Fitting a nanobody to a bacterial aldolase

A lone tyrosine sits on a helix of 7,8-dihydroneopterin aldolase from Bacteroidota, in a patch otherwise rich in glutamines and basic side chains. Our binder for this patch is a nanobody, a single antibody domain with three binding loops, CDR1 to CDR3. Every structure and binding change here is a computer prediction, not an observation.

The target: MHKVCVNGLEIFAFHGISEEEKKTGTTFILDIEIECNFTKAAYEDNLKYTIDYSQVCSIAEEQMKITSNVVEHVAQRIVNAIYQRFSDIKKVKIKIQKKNPPLNAKLFSVGVEIEQ

The starting nanobody: QVKLEESGGGSVQTGGSLRLTCAASGRGASAYNMGWFRQAPGKEREFVSGILLVRGRTGYADSVKGRFTISRDNAKNTVDLQMNSLKPEDTAIYYCAAFLFPSWRPSVEQVDYWGQGTQVTVSS

Modelled complex:
């Protein structure tokens, strides 16, 4: 089982329901795992046969620039965009955490996780 | 904003074939699953077919299963609906749909963007 990973990607964005969230924004932390087979890339030392994690970062940043009401929406967009860009993906796992949510609770973040 | 543009509609005789194409453009368009709905005069818009980005899964309404085939070209960001063995009951305006709903059969309310529609007319 082979995975390409992007861990701890920080992106400032404005996702949220409240007007304050949409105006002020906050930092989101993304963890992305893409299950694929990069056996050929590993033996032949060729980026062509694997998933380029710099492109994964670019996909995430592009989708995060489109403001959504719920983090679930943008998480699904990122998963979909990864499948659109790369062939032969077996599974994508994404975790998105919103820092400093406007809740009456003491916590670092809230978030969602999708595995598809 | 995602924009959807349909083409390929027209008139054919019963038993004929048509191929509809929908091109998706605009910011974020590559992130949306796509599908087709249709609306006959005096009826509600109904699901026809959908195709997911995740694993390319497809699905069809029972009324078109076996006759229609949906396909997607990721490089062009287009979806096609090949319609064979057309019947007068297939006469409708066909709408391209873009959706994030994670199954190939979204409800009308689960569609995020609609095309303007293309007329398909099947004469006896």
């Amino acid at each position: 089982m082979h995975k390409v990973c992007v861990n701890g990607l920080e992106i400032f964005a404005f996702h949220g329901i409240s007007e304050e969230e949409k105006k002020t924004g906050t930092t989101f932390i993304l963890d992305i795992e893409i299950e694929c087979n990069f056996t050929k890339a590993a033996y032949e030392d060729n980026l062509k046969y694997t998933i380029d994690y710099s492109q994964v970062c670019s996909i995430a940043e592009e989708q995060m620039k489109i403001t959504s009401n719920v983090v679930e929406h943008v998480a699904q967009r990122i998963v979909n965009a990864i499948y659109q860009r790369f062939s032969d993906i077996k599974k994508v796992k994404i975790k998105i955490q919103k820092k400093n949510p406007p809740l009456n609770a003491k916590l670092f973040s809230v978030g969602v996780e999708i595995e598809q | 904003q995602v924009k959807l543009e349909e083409s390929g509609g027209g008139s054919v005789q019963t038993g004929g074939s048509l191929r509809l194409t929908c091109a998706a453009s605009g910011r974020g368009a590559s992130a949306y699953n796509m599908g087709w709905f249709r609306q006959a005069p005096g009826k509600e818009r109904e699901f026809v077919s959908g195709i997911l980005l995740v694993r390319g899964r497809t699905g069809y309404a029972d009324s078109v299963k076996g006759r229609f085939t949906i396909s997607r070209d990721n490089a062009k960001n287009t979806v096609d609906l090949q319609m064979n063995s057309l019947k007068p009951e297939d006469t409708a305006i066909y709408y391209c749909a873009a959706f994030l709903f994670p199954s190939w059969r979204p409800s009308v309310e689960q569609v995020d963007y609609w095309g303007q529609g293309t007329q398909v007319t099947v004469s006896s």

Numbering runs sequentially along each chain, with no antibody scheme. At the outset, CDR1 lies against the target's Lys65, Ile66, Arg77, Asn80 and Gln84. CDR2 reaches the target's Asn80, Tyr83, Gln84, Lys90 and Gln116, while CDR3 covers its His73, Gln76 and Arg77. All swaps are made in the binder, and each step builds on and is compared with the current lead, the best design so far.

The first step puts glutamine in place of both Ser30 and Ala31 in CDR1, which is predicted to strongly disfavor binding. Ser30 rests on the target's Gln84, while Ala31 meets its Arg77 and makes a backbone hydrogen bond to its Asn80. The variant has no reliable pose. Longer side chains may not fit where the loop runs this close to the helix.

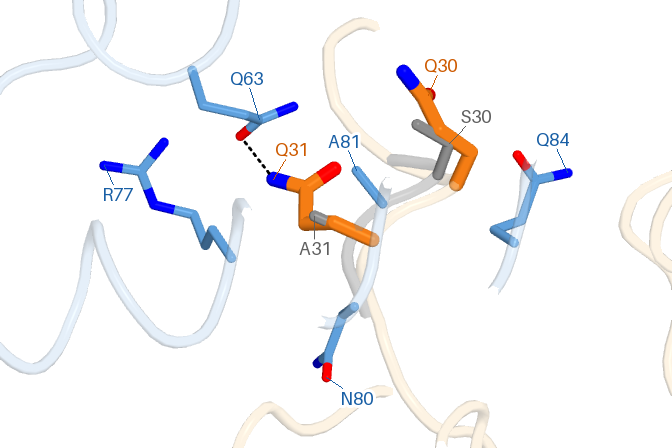
Glutamine in place of Ser30 and Ala31 near the target's Arg77, Asn80 and Gln84, with old side chains gray, new ones orange and target residues blue. The close-ups each come from a single predicted structure, whose polar contacts are dashed; a bond that most other predictions lack is treated as absent in the text.

With isoleucine in place of Leu53 and alanine in place of Val54, the model reckons the nanobody a much weaker binder. In CDR2, Leu53 lies against the target's Asn80 and Gln84, and Val54 against its Tyr83 and Gln116. The model cannot place the variant with confidence. Both swaps stay nonpolar, which suggests that shape matters here too.

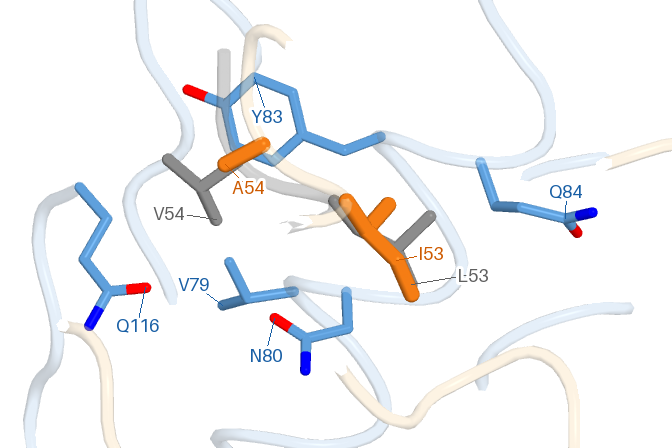
Isoleucine in place of Leu53 and alanine in place of Val54, by the target's Asn80, Tyr83, Gln84 and Gln116.

Threonine in place of Leu53, with histidine in place of Pro102, probably impairs binding severely, the model says. No trustworthy pose emerges. Threonine offers less surface to the target's Asn80 and Gln84, while histidine adds bulk to CDR3 where proline only grazes the target's Gln116. Either could be responsible.

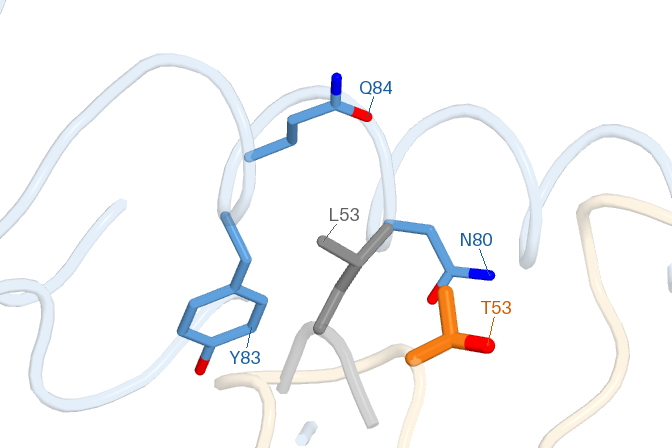
Threonine in place of Leu53, near the target's Asn80, Tyr83 and Gln84.

Arginine in place of Gly28 and tyrosine in place of Val54 are predicted to weigh heavily against binding. Gly28, in CDR1, just brushes the target's Gln63 and Ile66, and the variant's position is uncertain. Arginine may be unwelcome near the target's Arg77, or tyrosine may crowd the target's Tyr83.

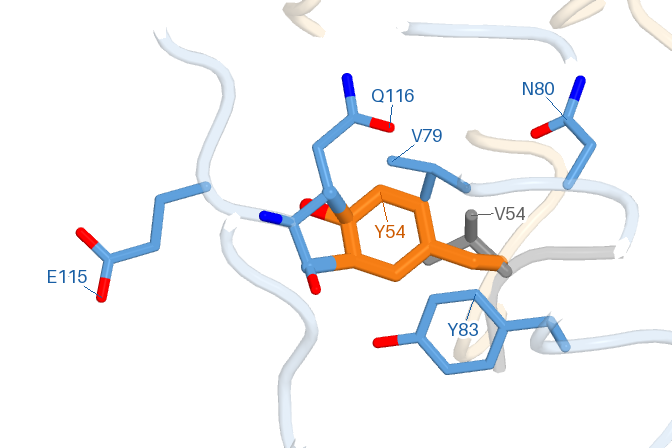
Tyrosine in place of Val54, near the target's Asn80, Tyr83 and Gln116.

By the model's reckoning, leucine in place of Gly28 makes a stronger binder. Where glycine has no side chain to offer, leucine settles against the target's Ile66 and Arg77. Next door, the binder's Arg27 loses its packing and hydrogen bond with the target's Lys65, but the newly covered surface apparently outweighs that. This variant becomes the current lead.

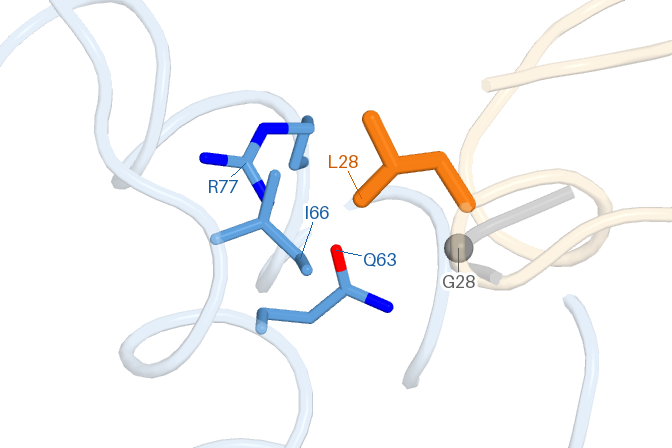
Leucine in place of Gly28, beside the target's Gln63, Ile66 and Arg77.

Valine in place of Arg55 is expected to impair binding badly. This CDR2 arginine hydrogen-bonds to the backbone of the target's Lys90, on a strand, and without it the model finds no dependable pose. As the only swap, it accounts for the loss, probably because valine is short and its side chain cannot donate a hydrogen bond.

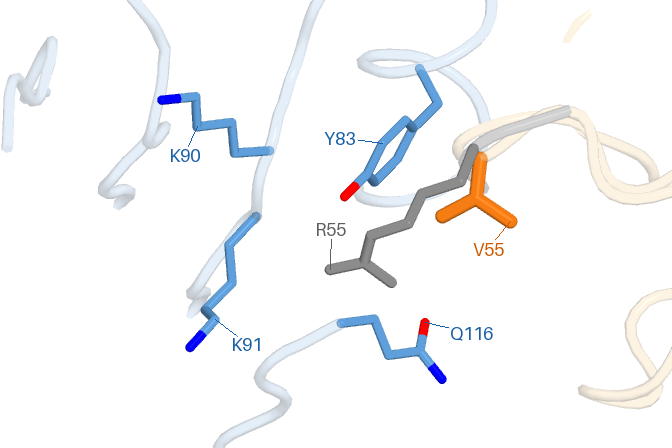
Valine in place of Arg55, laid onto the earlier design's pose near the target's Tyr83 and Lys90.

In CDR1, asparagine in place of Tyr32 and isoleucine in place of Asn33 strongly disfavor binding in the model. In the current lead, Tyr32 only skims the target's His73 and Arg77, and Asn33 its Asn80. Such light contacts do not explain why the variant lacks a convincing pose. These residues may help shape the loop.

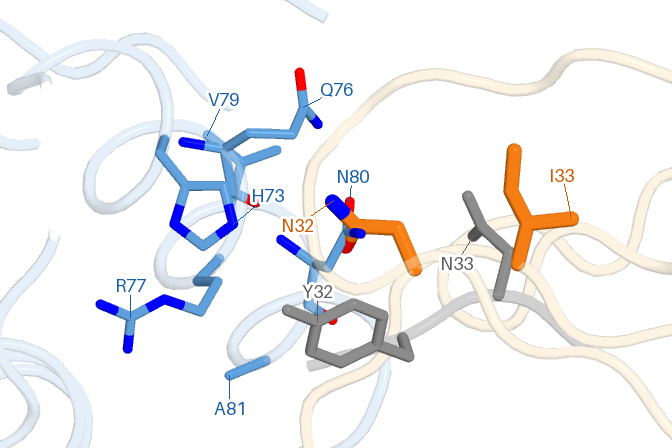
Asparagine in place of Tyr32 and isoleucine in place of Asn33, laid onto the earlier design's pose by the target's His73, Arg77 and Asn80.

The variant with isoleucine in place of Ser30 and asparagine in place of Leu100 is computed to be a far weaker binder, with no settled pose. Leu100, in CDR3, lies across the target's His73, Gln76 and Arg77. Even polar residues have carbon surfaces to cover, and asparagine may do that poorly. Isoleucine could also crowd the target's Gln84.

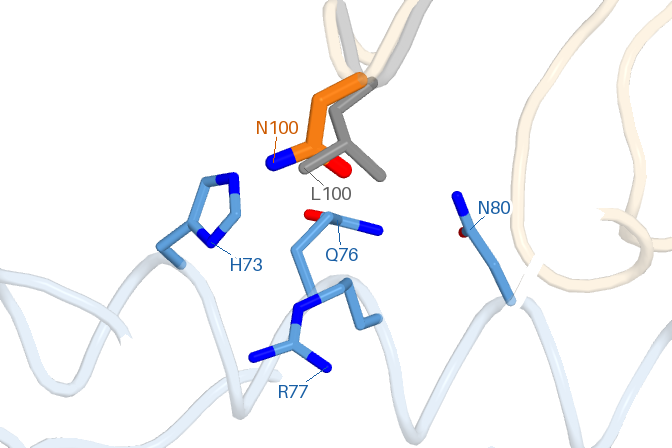
Asparagine in place of Leu100, laid onto the earlier design's pose by the target's His73, Gln76 and Arg77.

Histidine in place of Arg27, with leucine in place of Val54, likely does serious harm to binding, according to the model. Yet histidine still touches the target's Ile66, and leucine still meets its Tyr83 and Gln116. The contacts leave this drop unexplained: keeping the same neighbors does not guarantee an equally good fit.

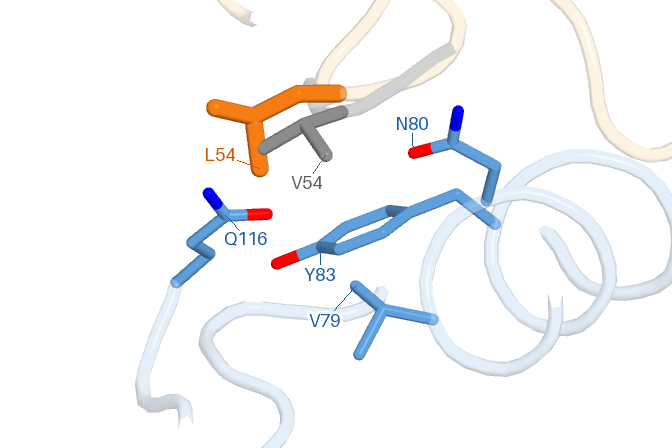
Leucine in place of Val54, near the target's Tyr83 and Gln116.

Aspartate in place of Tyr32 and glutamine in place of Leu53 are predicted to disfavor binding sharply. An acid near the target's Arg77 sounds attractive, as does an amide beside its Asn80 and Gln84, but no credible pose forms. Losing the tyrosine ring or leucine's packing may cost more than polar pairing can repay.

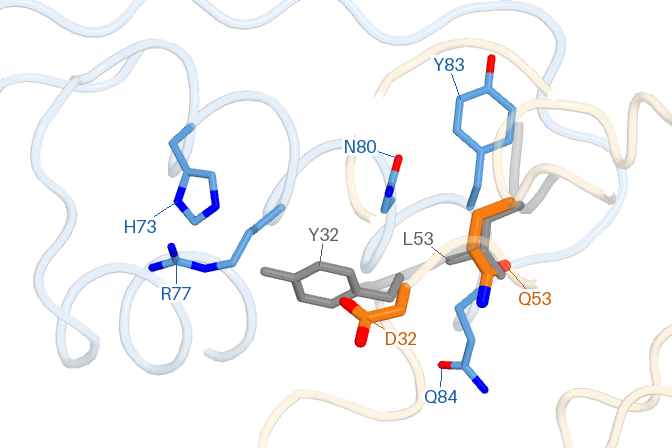
Aspartate in place of Tyr32 and glutamine in place of Leu53, by the target's His73, Arg77, Asn80 and Gln84.

With lysine in place of Tyr32 and proline in place of Arg55, the model expects a much weaker binder and cannot say where it sits. Proline cannot supply arginine's hydrogen bond to the target's Lys90 backbone, echoing the valine result. Lysine may add repulsion near the target's Arg77.

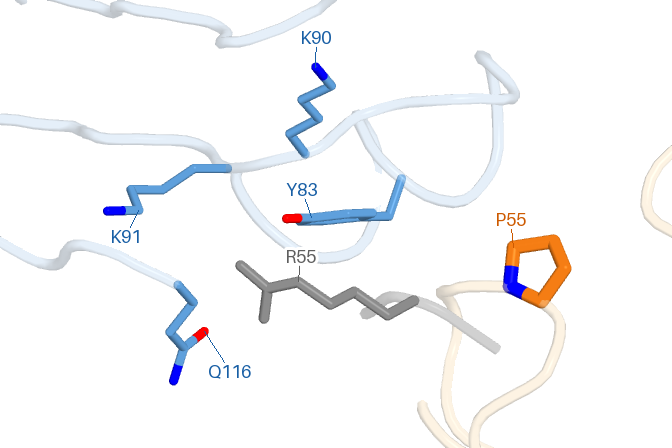
Proline in place of Arg55, laid onto the earlier design's pose near the target's Tyr83 and Lys90.

Phenylalanine in place of both Leu28 and Leu53 probably impairs binding greatly, by the model's account. The leucines fit against the target's Ile66 and Arg77 and its Asn80 and Gln84, respectively, whereas the variant has no reliable pose. A broad, rigid ring may be too much for either spot.

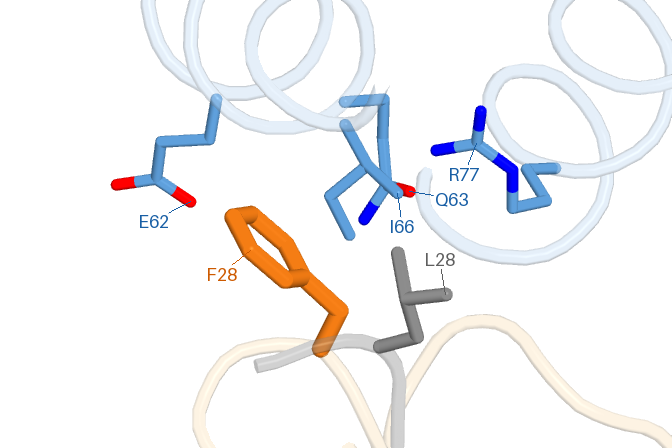
Phenylalanine in place of Leu28, near the target's Gln63, Ile66 and Arg77.

Glycine in place of Arg55 and arginine in place of Pro102 count heavily against predicted binding, and the pose is again uncertain. Glycine removes the side chain that reaches the target's Lys90, which may be explanation enough. That leaves the effect of arginine near the target's Gln116 unknown.

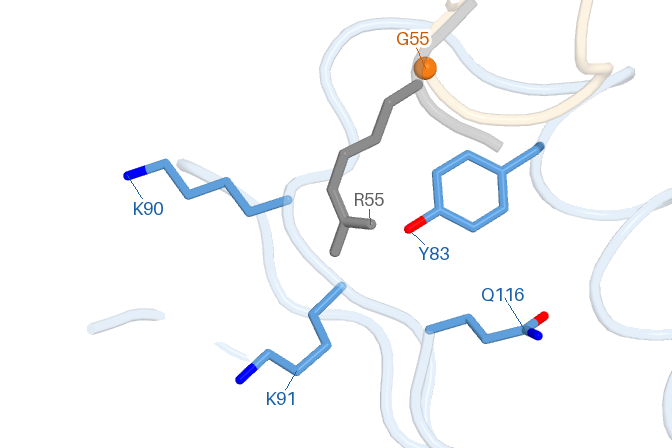
Glycine in place of Arg55, laid onto the earlier design's pose near the target's Tyr83 and Lys90.

By the model's reckoning, valine in place of Leu100 and asparagine in place of Pro102 give a stronger binder. Valine preserves the nonpolar cover on the target's His73, Gln76 and Arg77. Asparagine goes beyond proline's glancing touch, lying against the target's Gln76 and Gln116 and hydrogen-bonding to the latter. That amide pairing is a plausible source of the gain, though neither swap is tested alone. Both join Leu28 in the current lead.

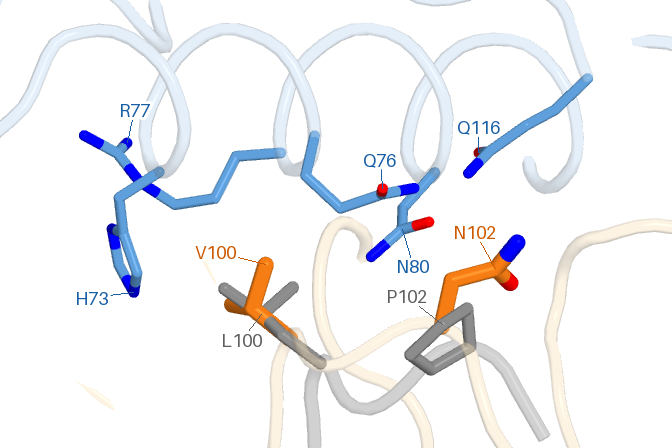
Valine in place of Leu100 and asparagine in place of Pro102, by the target's His73, Gln76, Arg77 and Gln116.

Methionine in place of Val54, with glutamine in place of Arg55, is expected to impair binding severely. Methionine keeps contact with the target's Tyr83 and Gln116, but glutamine only brushes its Tyr83, Ile89 and Lys90, and the backbone hydrogen bond disappears. Glutamine can donate such a bond, so it may lack the reach or the charge. The binder's framework residue Asn77 also loses a hydrogen bond to the target's Gln84.

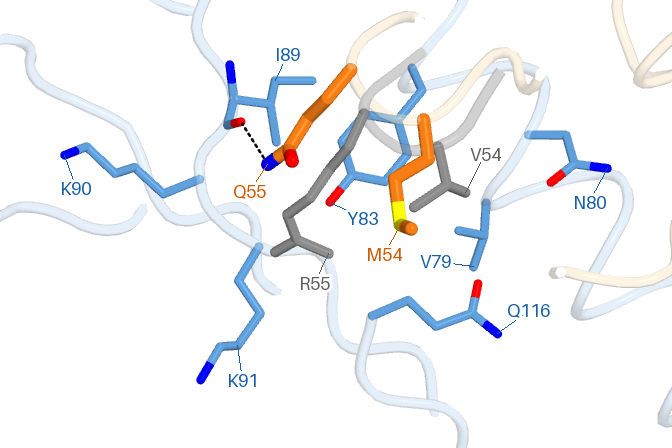
Methionine in place of Val54 and glutamine in place of Arg55, by the target's Tyr83, Ile89, Lys90 and Gln116.

Lysine in place of Arg55 and glutamate in place of Asp112 are predicted to favor binding. Lysine retains the hydrogen bond to the target's Lys90 backbone and adds packing against its Tyr83. In CDR3, aspartate hardly reaches the target's His73, while glutamate, a carbon longer, rests against it and forms a hydrogen bond. Each swap keeps its charge and adds contact, so either or both may help. The current lead takes on both.

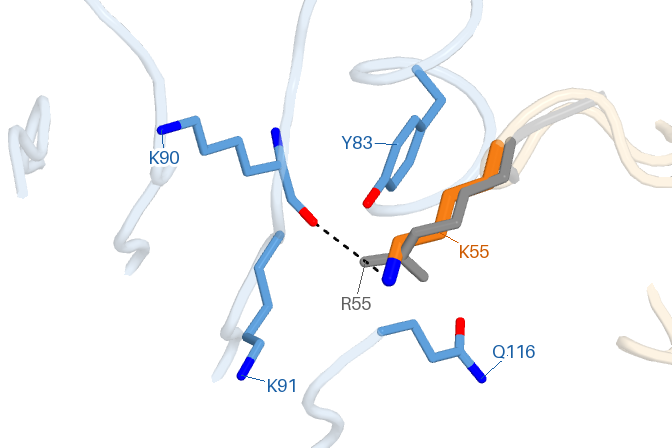
Lysine in place of Arg55, near the target's Tyr83 and Lys90.

With asparagine in place of Leu28, the model sees about as good a binder as the current lead. Leucine by now rests only on the target's Ile66. Asparagine keeps that contact and adds a hydrogen bond to the target's Gln63, perhaps offsetting its smaller nonpolar surface. With no clear gain, leucine stays.

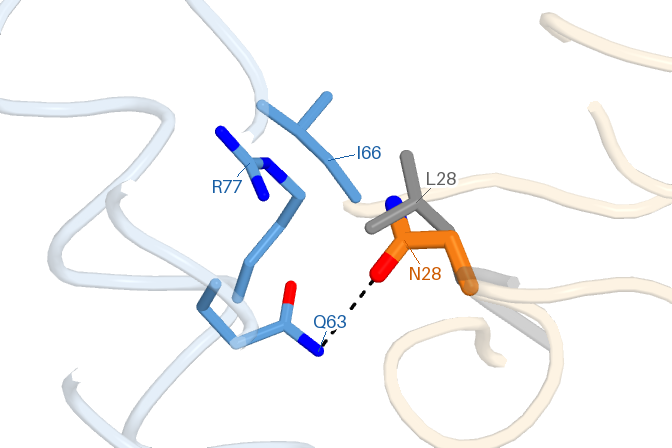
Asparagine in place of Leu28, beside the target's Gln63, Ile66 and Arg77.

The best design overall carries Leu28, Lys55, Val100, Asn102 and Glu112. It is predicted to bind far better than the starting nanobody, and the model is confident of its interface.

Its sequence: QVKLEESGGGSVQTGGSLRLTCAASGRLASAYNMGWFRQAPGKEREFVSGILLVKGRTGYADSVKGRFTISRDNAKNTVDLQMNSLKPEDTAIYYCAAFVFNSWRPSVEQVEYWGQGTQVTVSS

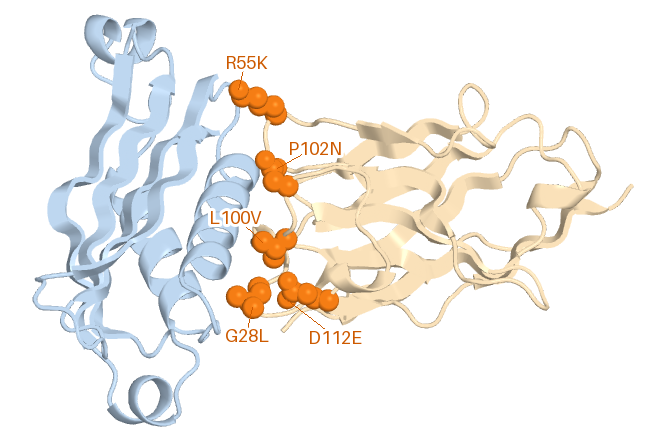
The final complex, with the target pale blue, the binder pale orange and side chains that differ from the start as orange spheres.

So what does this target want? The predictions favor a long, positively charged donor at binder position 55, lysine or arginine, to reach the target's Lys90 backbone. At position 28 they favor a medium-sized side chain against the target's Ile66, with leucine and asparagine about equal. In CDR3 they favor nonpolar valine at 100 over the target's His73, Gln76 and Arg77, asparagine at 102 for its Gln116, and glutamate at 112 for its His73, though these all arrive in paired swaps.

Along the target's helix, the predictions favor keeping the binder's small Ser30 and Ala31, aromatic Tyr32 and nonpolar Leu53 and Val54, with framework Asn74 and Asn77 hydrogen-bonding to the target's Gln84. Every variant that alters positions 30 to 33, 53 or 54 fares much worse, although each carries two swaps, so individual blame is uncertain. The things to avoid, on these predictions, are added bulk where the loops hug the helix, polar replacements for the packing residues at 53 and 100, and a short or uncharged side chain at 55.